The target was a bacterial pyridoxamine 5'-phosphate oxidase N-terminal domain-containing protein.

Target sequence: MITQEMKEIINSQLAMVATVDAKGQPNIGPKRSMRLWDDKTFIYNENTDGQTRINIEDNGKIEIAFVDRERLLGYRFVGTAEIQTEGTYYEAAKKWAEGRMGVPKAVGIIHVERIFNLQSGANAGKEIT

Starting minibinder sequence: GFDFPEEDEDMGTEEFLEYLKKEFGPEAYEALAKRLEKIHEKAEKNGLSKEEVISRAILALIALLGFGPAALEAMSS

Modelled complex:
């Protein structure tokens, strides 16, 4: 699902995250700790218990985007998310945070369902199958 | 890429928009803020699913980040 070309962008660019609350209010912002768990799964360290976590716990819907503004390349990942405060994902998030940031309050896990290209051009945003 | 403050992992929409205003100027900020407001208004009238809200919001952000005419066209829908 996630290719080596995508991984280059994922590993070099800041993740932009979009969620929505129960009333349809969008929430957008960055998640610096967003990274691959495997070729179909992202995790991020939830450090603030802010609106992103609230929205995930309400409905589980999420999209994340990585863009290279210099090359005008990027990818948008559509999926479902969950929050955990224990278990294998959470222990890995705690380990990852050592030397980087504080102990996470939770881990967010994103199960990727669809991927879209964000290249510039007339057909930007085409789904990658 | 972007240079966001290290500690603002869960920057809400309002804080993020203020950051973008500083980085990209008031016109870009106004365009994104108006687009997000329209998305929310349409969602409140049951005109958009939650998935559609999320997709439109992140695509509007990508348009601001300089993904050319196709991204600007997404803001007009």
């Amino acid at each position: 699902m996630i290719t080596q070309e995508m991984k280059e962008i994922i590993n070099s660019q800041l993740a932009m995250v979009a969620t929505v609350d129960a009333k349809g209010q969008p929430n957008i912002g960055p998640k610096r700790s967003m990274r691959l768990w495997d070729d179909k799964t992202f995790i991020y360290n939830e450090n603030t218990d802010g609106q992103t976590r609230i929205n995930i716990e309400d409905n589980g819907k999420i999209e994340i985007a990585f863009v290279d503004r210099e090359r005008l390349l990027g990818y948008r990942f559509v999926g479902t998310a969950e929050i955990q405060t224990e278990g294998t994902y959470y222990e890995a998030a705690k380990k990852w945070a050592e030397g980087r940031m504080g102990v996470p309050k939770a881990v967010g896990i994103i199960h990727v369902e669809r991927i879209f290209n964000l290249q510039s051009g007339a057909n930007a945003g085409k789904e990658i199958t | 890429g972007f240079d966001f403050p290290e500690e603002d992992e869960d920057m809400g929409t309002e804080e993020f928009l203020e950051y973008l205003k500083k980085e990209f100027g008031p016109e870009a900020y106004e365009a994104l803020a108006k687009r997000l407001e329209k998305i929310h208004e349409k969602a409140e009238k049951n005109g958009l699913s939650k998935e559609e809200v999320i997709s439109r919001a992140i695509l509007a952000l990508i348009a601001l980040l300089g993904f050319g005419p196709a991204a600007l066209e997404a803001m007009s829908s």

All structures and mutational effects described here were computed, and none was measured experimentally.

The first variant introduced E9I and F16Y into the starting design, the initial template. Binder loop residue E9 had touched target R32, while F16 in helix 1 lay against target M16, I28, G29 and P30. The pair was predicted to be tolerated, without benefit, and the template was kept. Y16 preserved the same contacts and I9 also reached target L14, suggesting that either aromatic ring suited position 16.

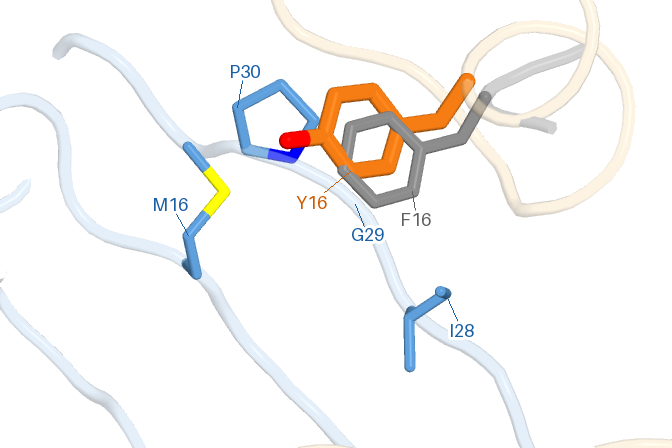
F16Y beside target M16, I28, G29 and P30, with the old side chain gray, the new one orange and target residues blue. Each close-up shows one of several predicted models, with close polar atoms joined by dashes; the text goes by what most predictions agree on, which may be fewer bonds.

H40N was combined with I58R. In helix 2, H40 had rested on target G24 and Q25; in helix 3, I58 covered target A18, E63, I64, A65 and R76. Computed binding went down sharply. No reliable pose emerged, so new contacts could not be assigned, but burying a long, charged arginine among largely nonpolar strand residues was a plausible cause.

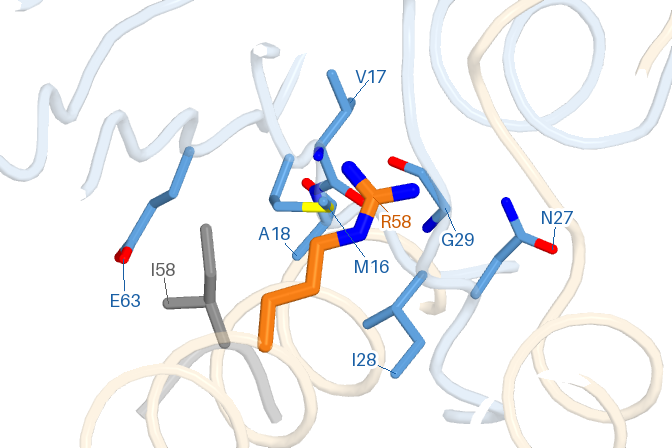
I58R, overlaid on the template's pose, near target M16, A18, I28 and E63.

The next variant carried G12D and E51F. Loop residue G12 had only grazed target N27 and I28, and E51 in helix 3 formed a salt bridge with target K61. This variant came out ahead in the prediction and became the template. D12 hydrogen-bonded to target N27 and the backbone of Q51, while F51 lay against target K61 and V78. The aspartate may have anchored the loop in a way glycine could not, although the two mutations were not separated.

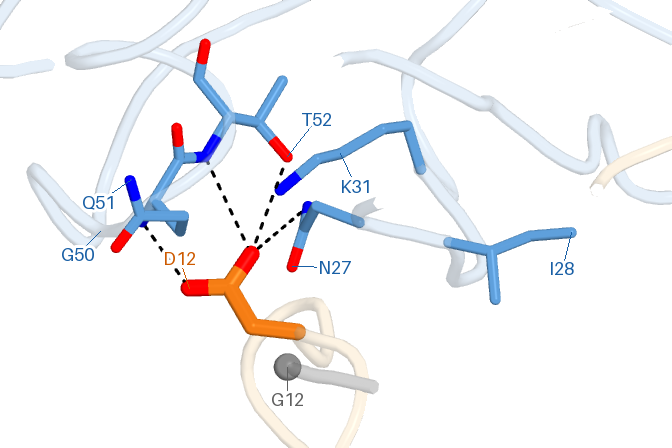
G12D among target N27, G50, Q51 and T52.

D10E, F16V, A57V and L59F were made together. Binder D10 had formed a salt bridge with target K31 and a hydrogen bond to the R32 backbone. F16 covered the target patch around M16, and A57 and L59 touched target P26 and R76, respectively. The predicted effect was strongly negative. E10 shifted toward target T48 and Q51, V16 lost target M16 and G29, and F59 made no stable contact, although V57 gained neighbors. Binder D12 also lost target N27, so a displaced loop and thinner packing may both have contributed.

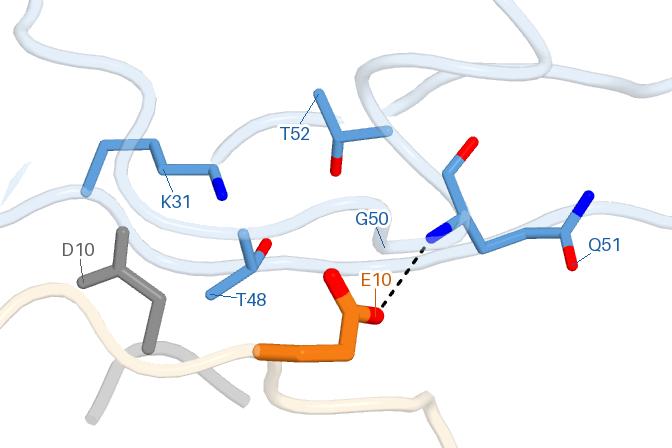
D10E, with the template overlaid on the new pose, near target K31, T48, G50 and Q51.

Another variant combined D8Y, E9Q, D12S and I54K. In the loop, D8 had skimmed target R32, E9 touched target T48, and D12 bonded to target N27 and Q51. Binder I54 sat across target strand residues A18 to V20 and K61 to E63. Predicted affinity was much lower. K54 formed a salt bridge with target E63 and Q9 gained backbone hydrogen bonds, but S12 lacked the aspartate's bonds and Y8 contributed little contact. The gains probably could not offset a looser loop and a charge beside nonpolar residues.

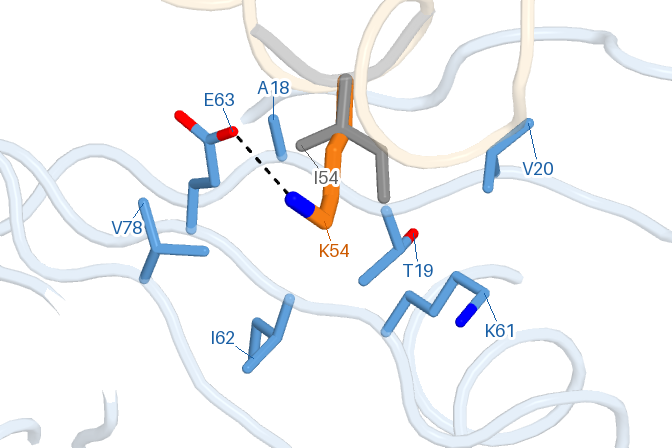
I54K facing target A18, V20, K61 and E63.

D3N and S55R changed a loop residue with no stable target contact and a helix 3 serine hydrogen-bonded to target E63. Computed binding was essentially unchanged, and neither mutation was retained. N3 remained free, whereas R55 lost the hydrogen bond and approached the like-charged target R76, suggesting that the serine's bond was dispensable.

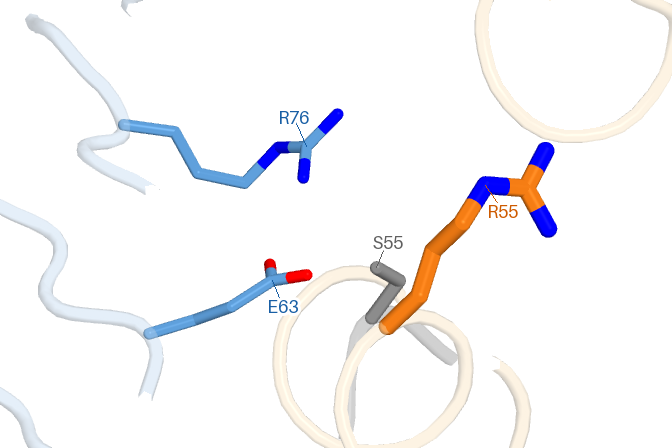
S55R beside target E63 and R76.

F4V and M11I altered loop residues that had touched target L14 and P30, respectively. The pair was predicted to be damaging. Both contacts survived and V4 also reached target P30 and R32, but binder D10 lost its bond to the R32 backbone and lay near the acidic target E46. The β-branched side chains may have shifted the loop unfavorably.

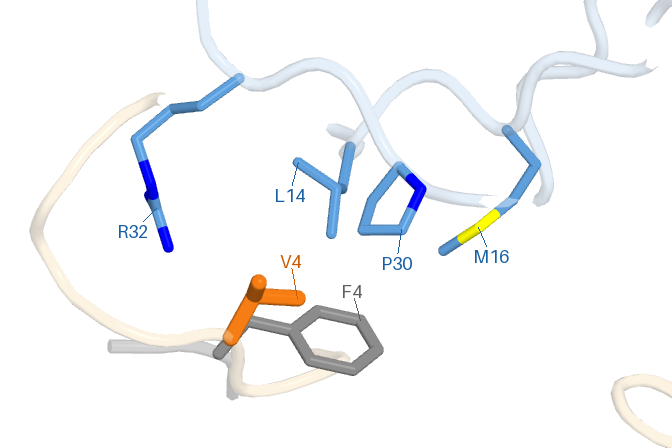
F4V near target L14, M16, P30 and R32.

G1A, E6W, E44H and L65A followed. The backbones of G1 and L65 had bonded to target Q13 and R69, while E6 and E44 only brushed target R32 and K23. The variant came out level in the prediction, leaving the template in place. A65 kept its backbone bond, W6 and H44 gained hydrogen bonds, and A1 lost its own. The salt bridge from binder D10 to target K31 also disappeared, so gains and losses may have canceled.

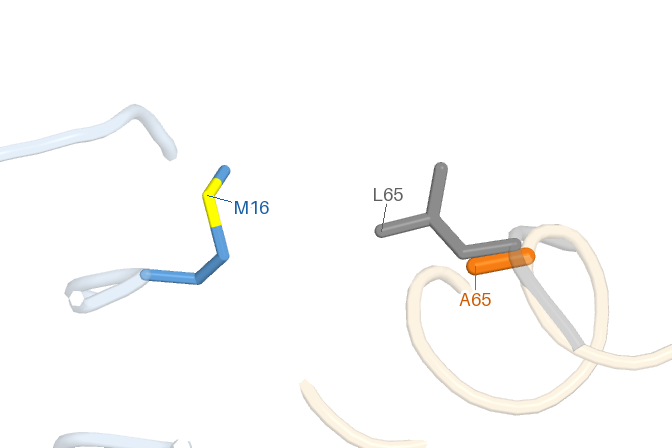
L65A near target M16.

D10Q, K50E, I54F and I58S were then combined. D10 had paired with target K31, K50 lay against target V20, A22, N59 and K61, and both isoleucines covered the target strands around A18 and E63. The variant fell far behind in the prediction. Its placement was too uncertain to define contacts. Enlarging one central side chain while making another small and polar may have spoiled the fit of helix 3.

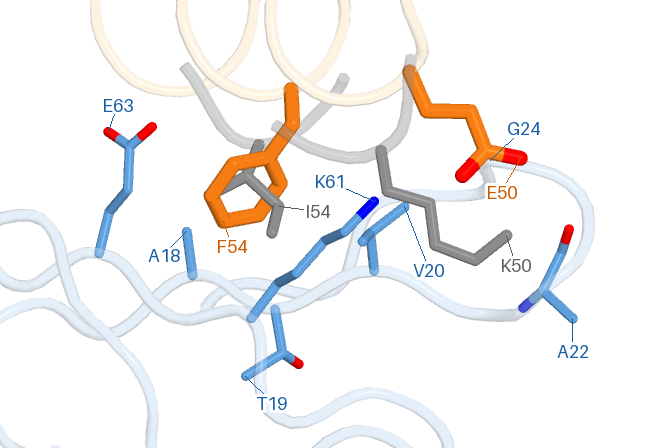
I54F and K50E with target A18, V20, A22, K61 and E63.

A further variant carried D10M, M11L, K50R and I62D. Binder D10 and M11 had engaged the target's P30 to R32 stretch, K50 lay by target V20, and binder I62 met the nonpolar target A65, V67 and L118. Predicted affinity was lower. R50 kept most of the lysine's contacts, but M10 lost the polar bonds, L11 moved toward target T48 and Q51, and D62 scarcely reached the target. A carboxylate probably suited that hydrophobic patch poorly, though the loop changes could also have mattered.

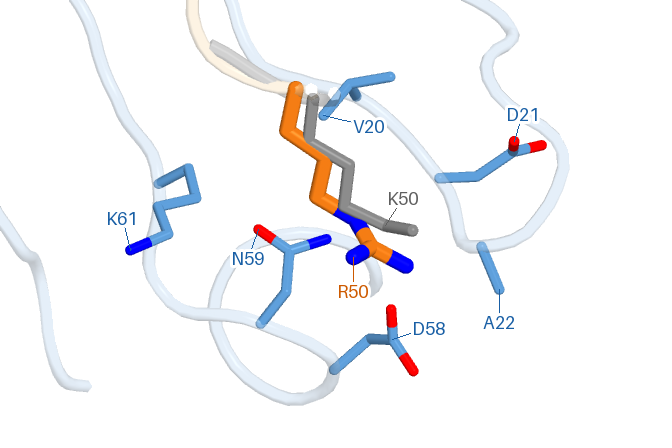
K50R beside target V20, A22, N59 and K61.

E7N and D8S removed two loop charges: E7 had no lasting target contact, and D8 only grazed target R32. The predicted effect was neutral, and the template stood. S8 gained a backbone hydrogen bond to R32, which N7 merely skimmed, consistent with both positions being peripheral.

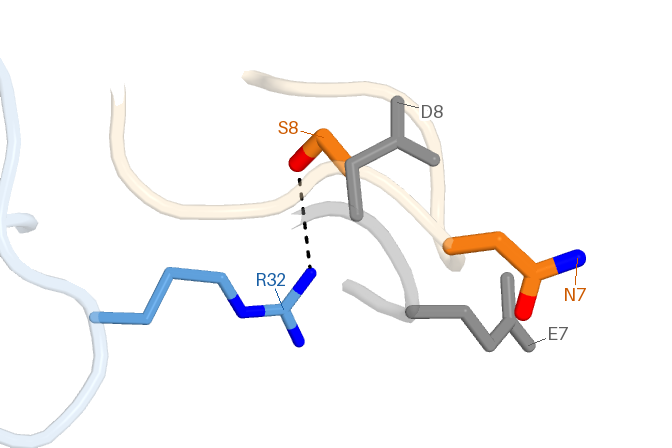
D8S and E7N near target R32.

D3N and D8S reappeared alongside I54V and A63V. Of the original residues, only I54 had made substantial contact, spanning target A18 to V20 and K61 to E63. Computed binding went up, and all four mutations entered the template. V54 kept those neighbors except K61, binder I58 gained target M16, and N3, S8 and V63 made little or no contact. The smaller valine may have let helix 3 settle better. D3N and D8S had earlier appeared in neutral variants, but a contribution from them or A63V could not be excluded.

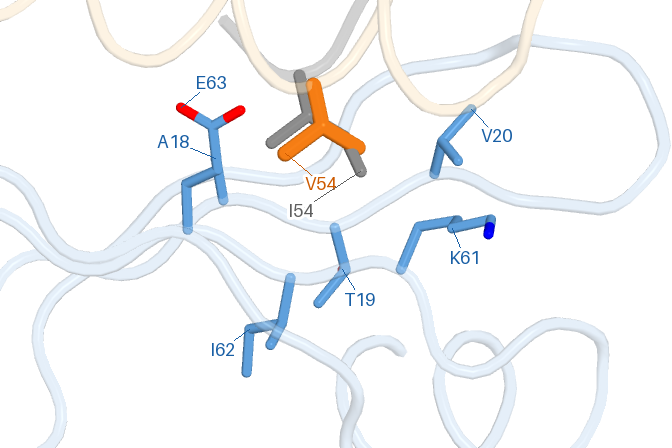
I54V against target A18 to V20 and K61 to E63.

K50E, V53M, V54Y and L59M all lay in helix 3. K50, V53 and V54 had surrounded target V20, with V53 also touching target P26, while L59 met target R76. The set was predicted to be highly damaging. Y54 lost target T19 and V20 while reaching V78, M53 lost target P26, and E50 lost target A22 and N59; M59 kept its contact. Binder I62 also left target A65, suggesting that the added bulk displaced the helix.

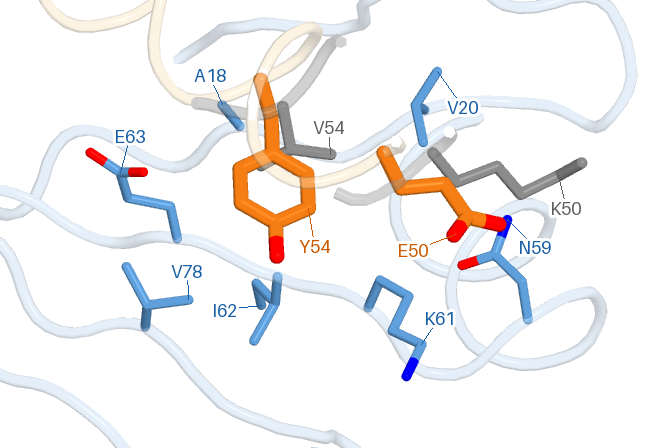
V54Y and K50E near target A18, V20, K61 and V78.

N3E and I58L were tested with the reversions D12G and V54I. N3 had been free, D12 bonded to target N27, Q51 and T52, and V54 and I58 shared target A18 and E63. This variant came out behind in the prediction. E3 stayed free and I54 and L58 retained the strand contacts, but G12 lost the hydrogen bonds. That loss offered the simplest explanation, although altered helix packing remained possible.

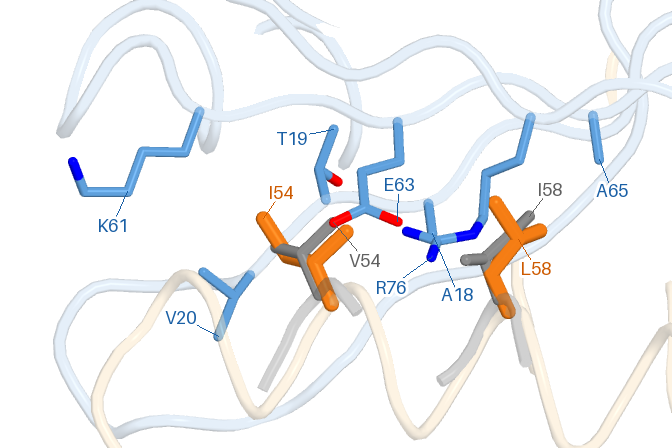
I58L and V54I over target A18, V20, E63, A65 and R76.

P5F and K50Q replaced a loop proline lacking stable target contact and the lysine beside target V20, A22 and N59. Predicted affinity was about the same, so the template was retained. F5 reached target L14 and P30, and Q50 kept target V20 and N59. A positive charge at position 50 thus appeared unnecessary.

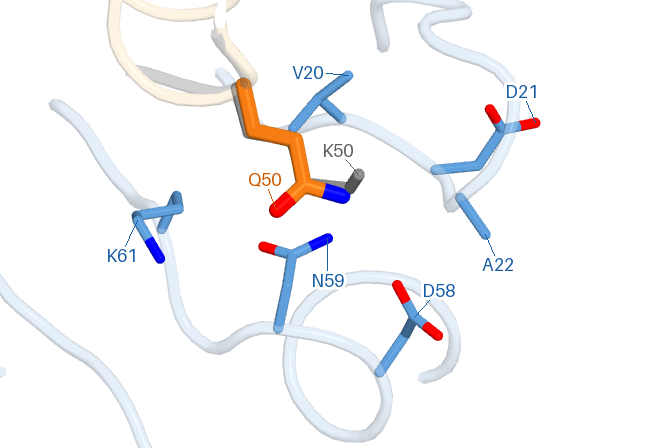
K50Q beside target V20, A22 and N59.

F4M, F51Y, V53N and L65I came next. F4 had touched target L14 and M16, F51 target V78, V53 target V20 and P26, and L65 target R69. Computed binding dropped steeply. N53 traded its packing for a hydrogen bond to the target G24 backbone, and Y51 took over target V20 and N59 from binder K50. M4 lost target M16, while I65 added target V67. Losing nonpolar contact at position 53 may have contributed to this rearrangement.

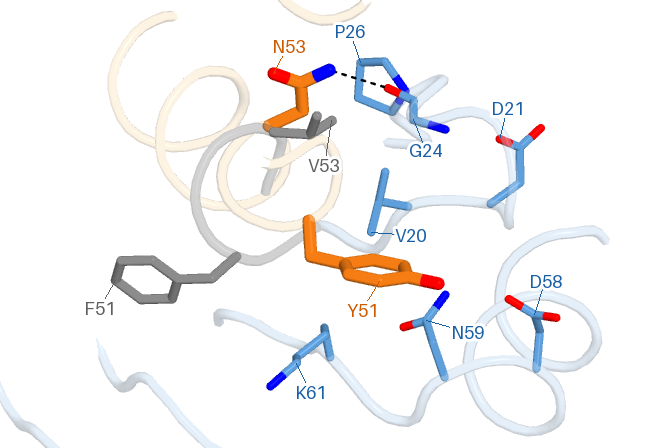
F51Y and V53N around target V20, G24, P26 and N59.

D10A, M11E, V54R and I62F affected both the loop and helix 3. D10 and M11 had held target K31 and P30, V54 sat on the target strands, and binder I62 touched target A65 and L118. The predicted effect was negative and large. A10 lost the salt bridge, E11 moved to target T48 and Q51, and binder D12 lost its bonds to target N27 and Q51. R54 kept the valine's neighbors, while F62 shifted toward target M16 and V67. Loop disruption and a partly buried charge were both plausible causes.

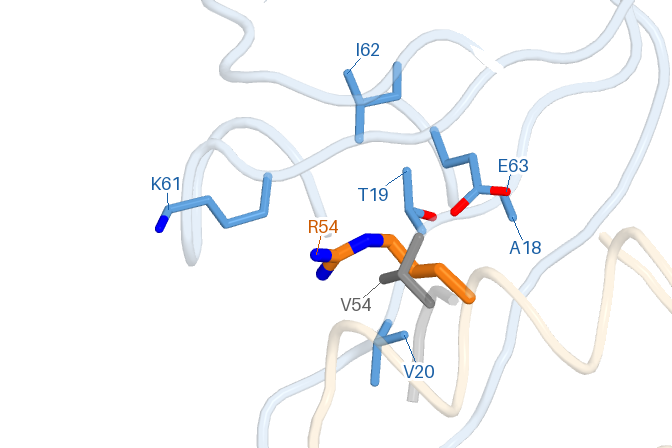
V54R facing target A18, V20, K61 and E63.

E44Q was paired with the reversion F51E. E44 had brushed target K23, and F51 rested on target V78. The pair was predicted to be tolerated but was not adopted. Q44 stayed marginal, and E51 restored the salt bridge to target K61. Position 51 apparently accepted either chemistry, pointing to G12D as the likelier source of the earlier joint gain.

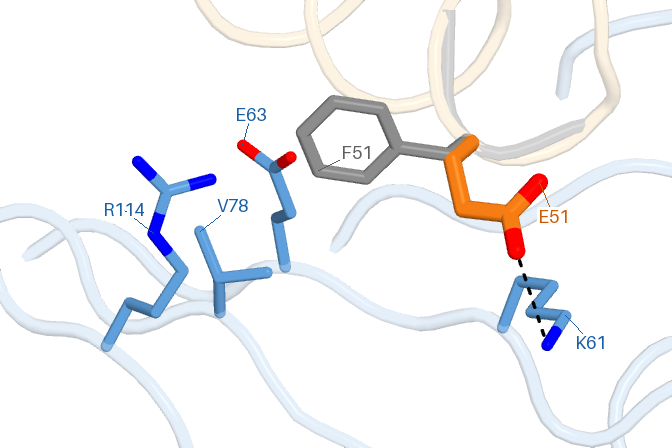
F51E near target K61, E63, V78 and R114.

F2H, E44L, L61A and L65W were introduced together. F2 and L65 had contacted target R69, E44 skimmed target K23, and binder L61 lay on target M16 and I28. Computed binding held steady, and the template was unchanged. H2 and L44 made only faint contact. A61 lost target M16, but W65 reached both it and target V67, possibly compensating for the smaller side chain.

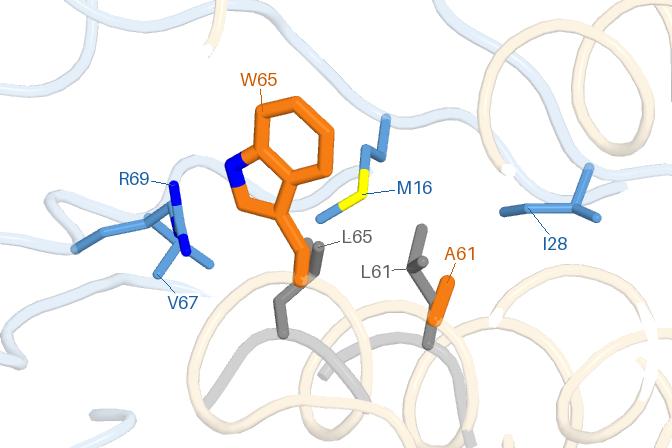
L65W and L61A beside target M16, I28, V67 and R69.

The best design overall carried D3N, D8S, G12D, E51F, I54V and A63V. Its predicted affinity was higher than that of the starting design, and its interface was modelled with confidence.

Final sequence: GFNFPEESEDMDTEEFLEYLKKEFGPEAYEALAKRLEKIHEKAEKNGLSKFEVVSRAILALIVLLGFGPAALEAMSS

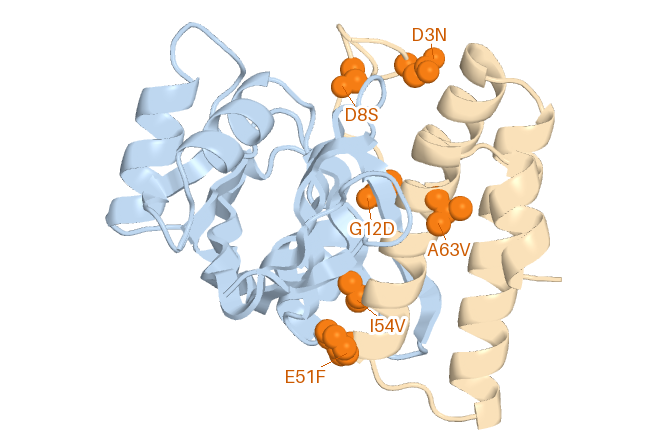
The final complex, with the target pale blue, the binder pale orange and side chains differing from the start shown as orange spheres.

Taken together, the predictions favored a binder that laid compact aliphatic side chains on the target's strands and their edges: V53 on target V20 and P26, V54 and I58 around target A18, and binder I62 on target A65 and L118. They also favored an aromatic residue at position 16 over target M16 and I28 to P30. In the loop, they preferred aspartate at position 12, bonding to target N27, Q51 and T52, with binder D10 beside target K31 and M11 on target P30. Binder T13, never mutated, added hydrogen bonds to target N27 and I28.

Binder positions 3, 8, 44, 51, 55 and 65 accepted varied side chains. Because mutations always came in groups, individual liabilities remained inferences. With that limit, the predictions argued against charged or aromatic residues at position 54, polar or charged residues at 53, 58 and 62, and loop mutations that pulled D10 or D12 away from their target partners.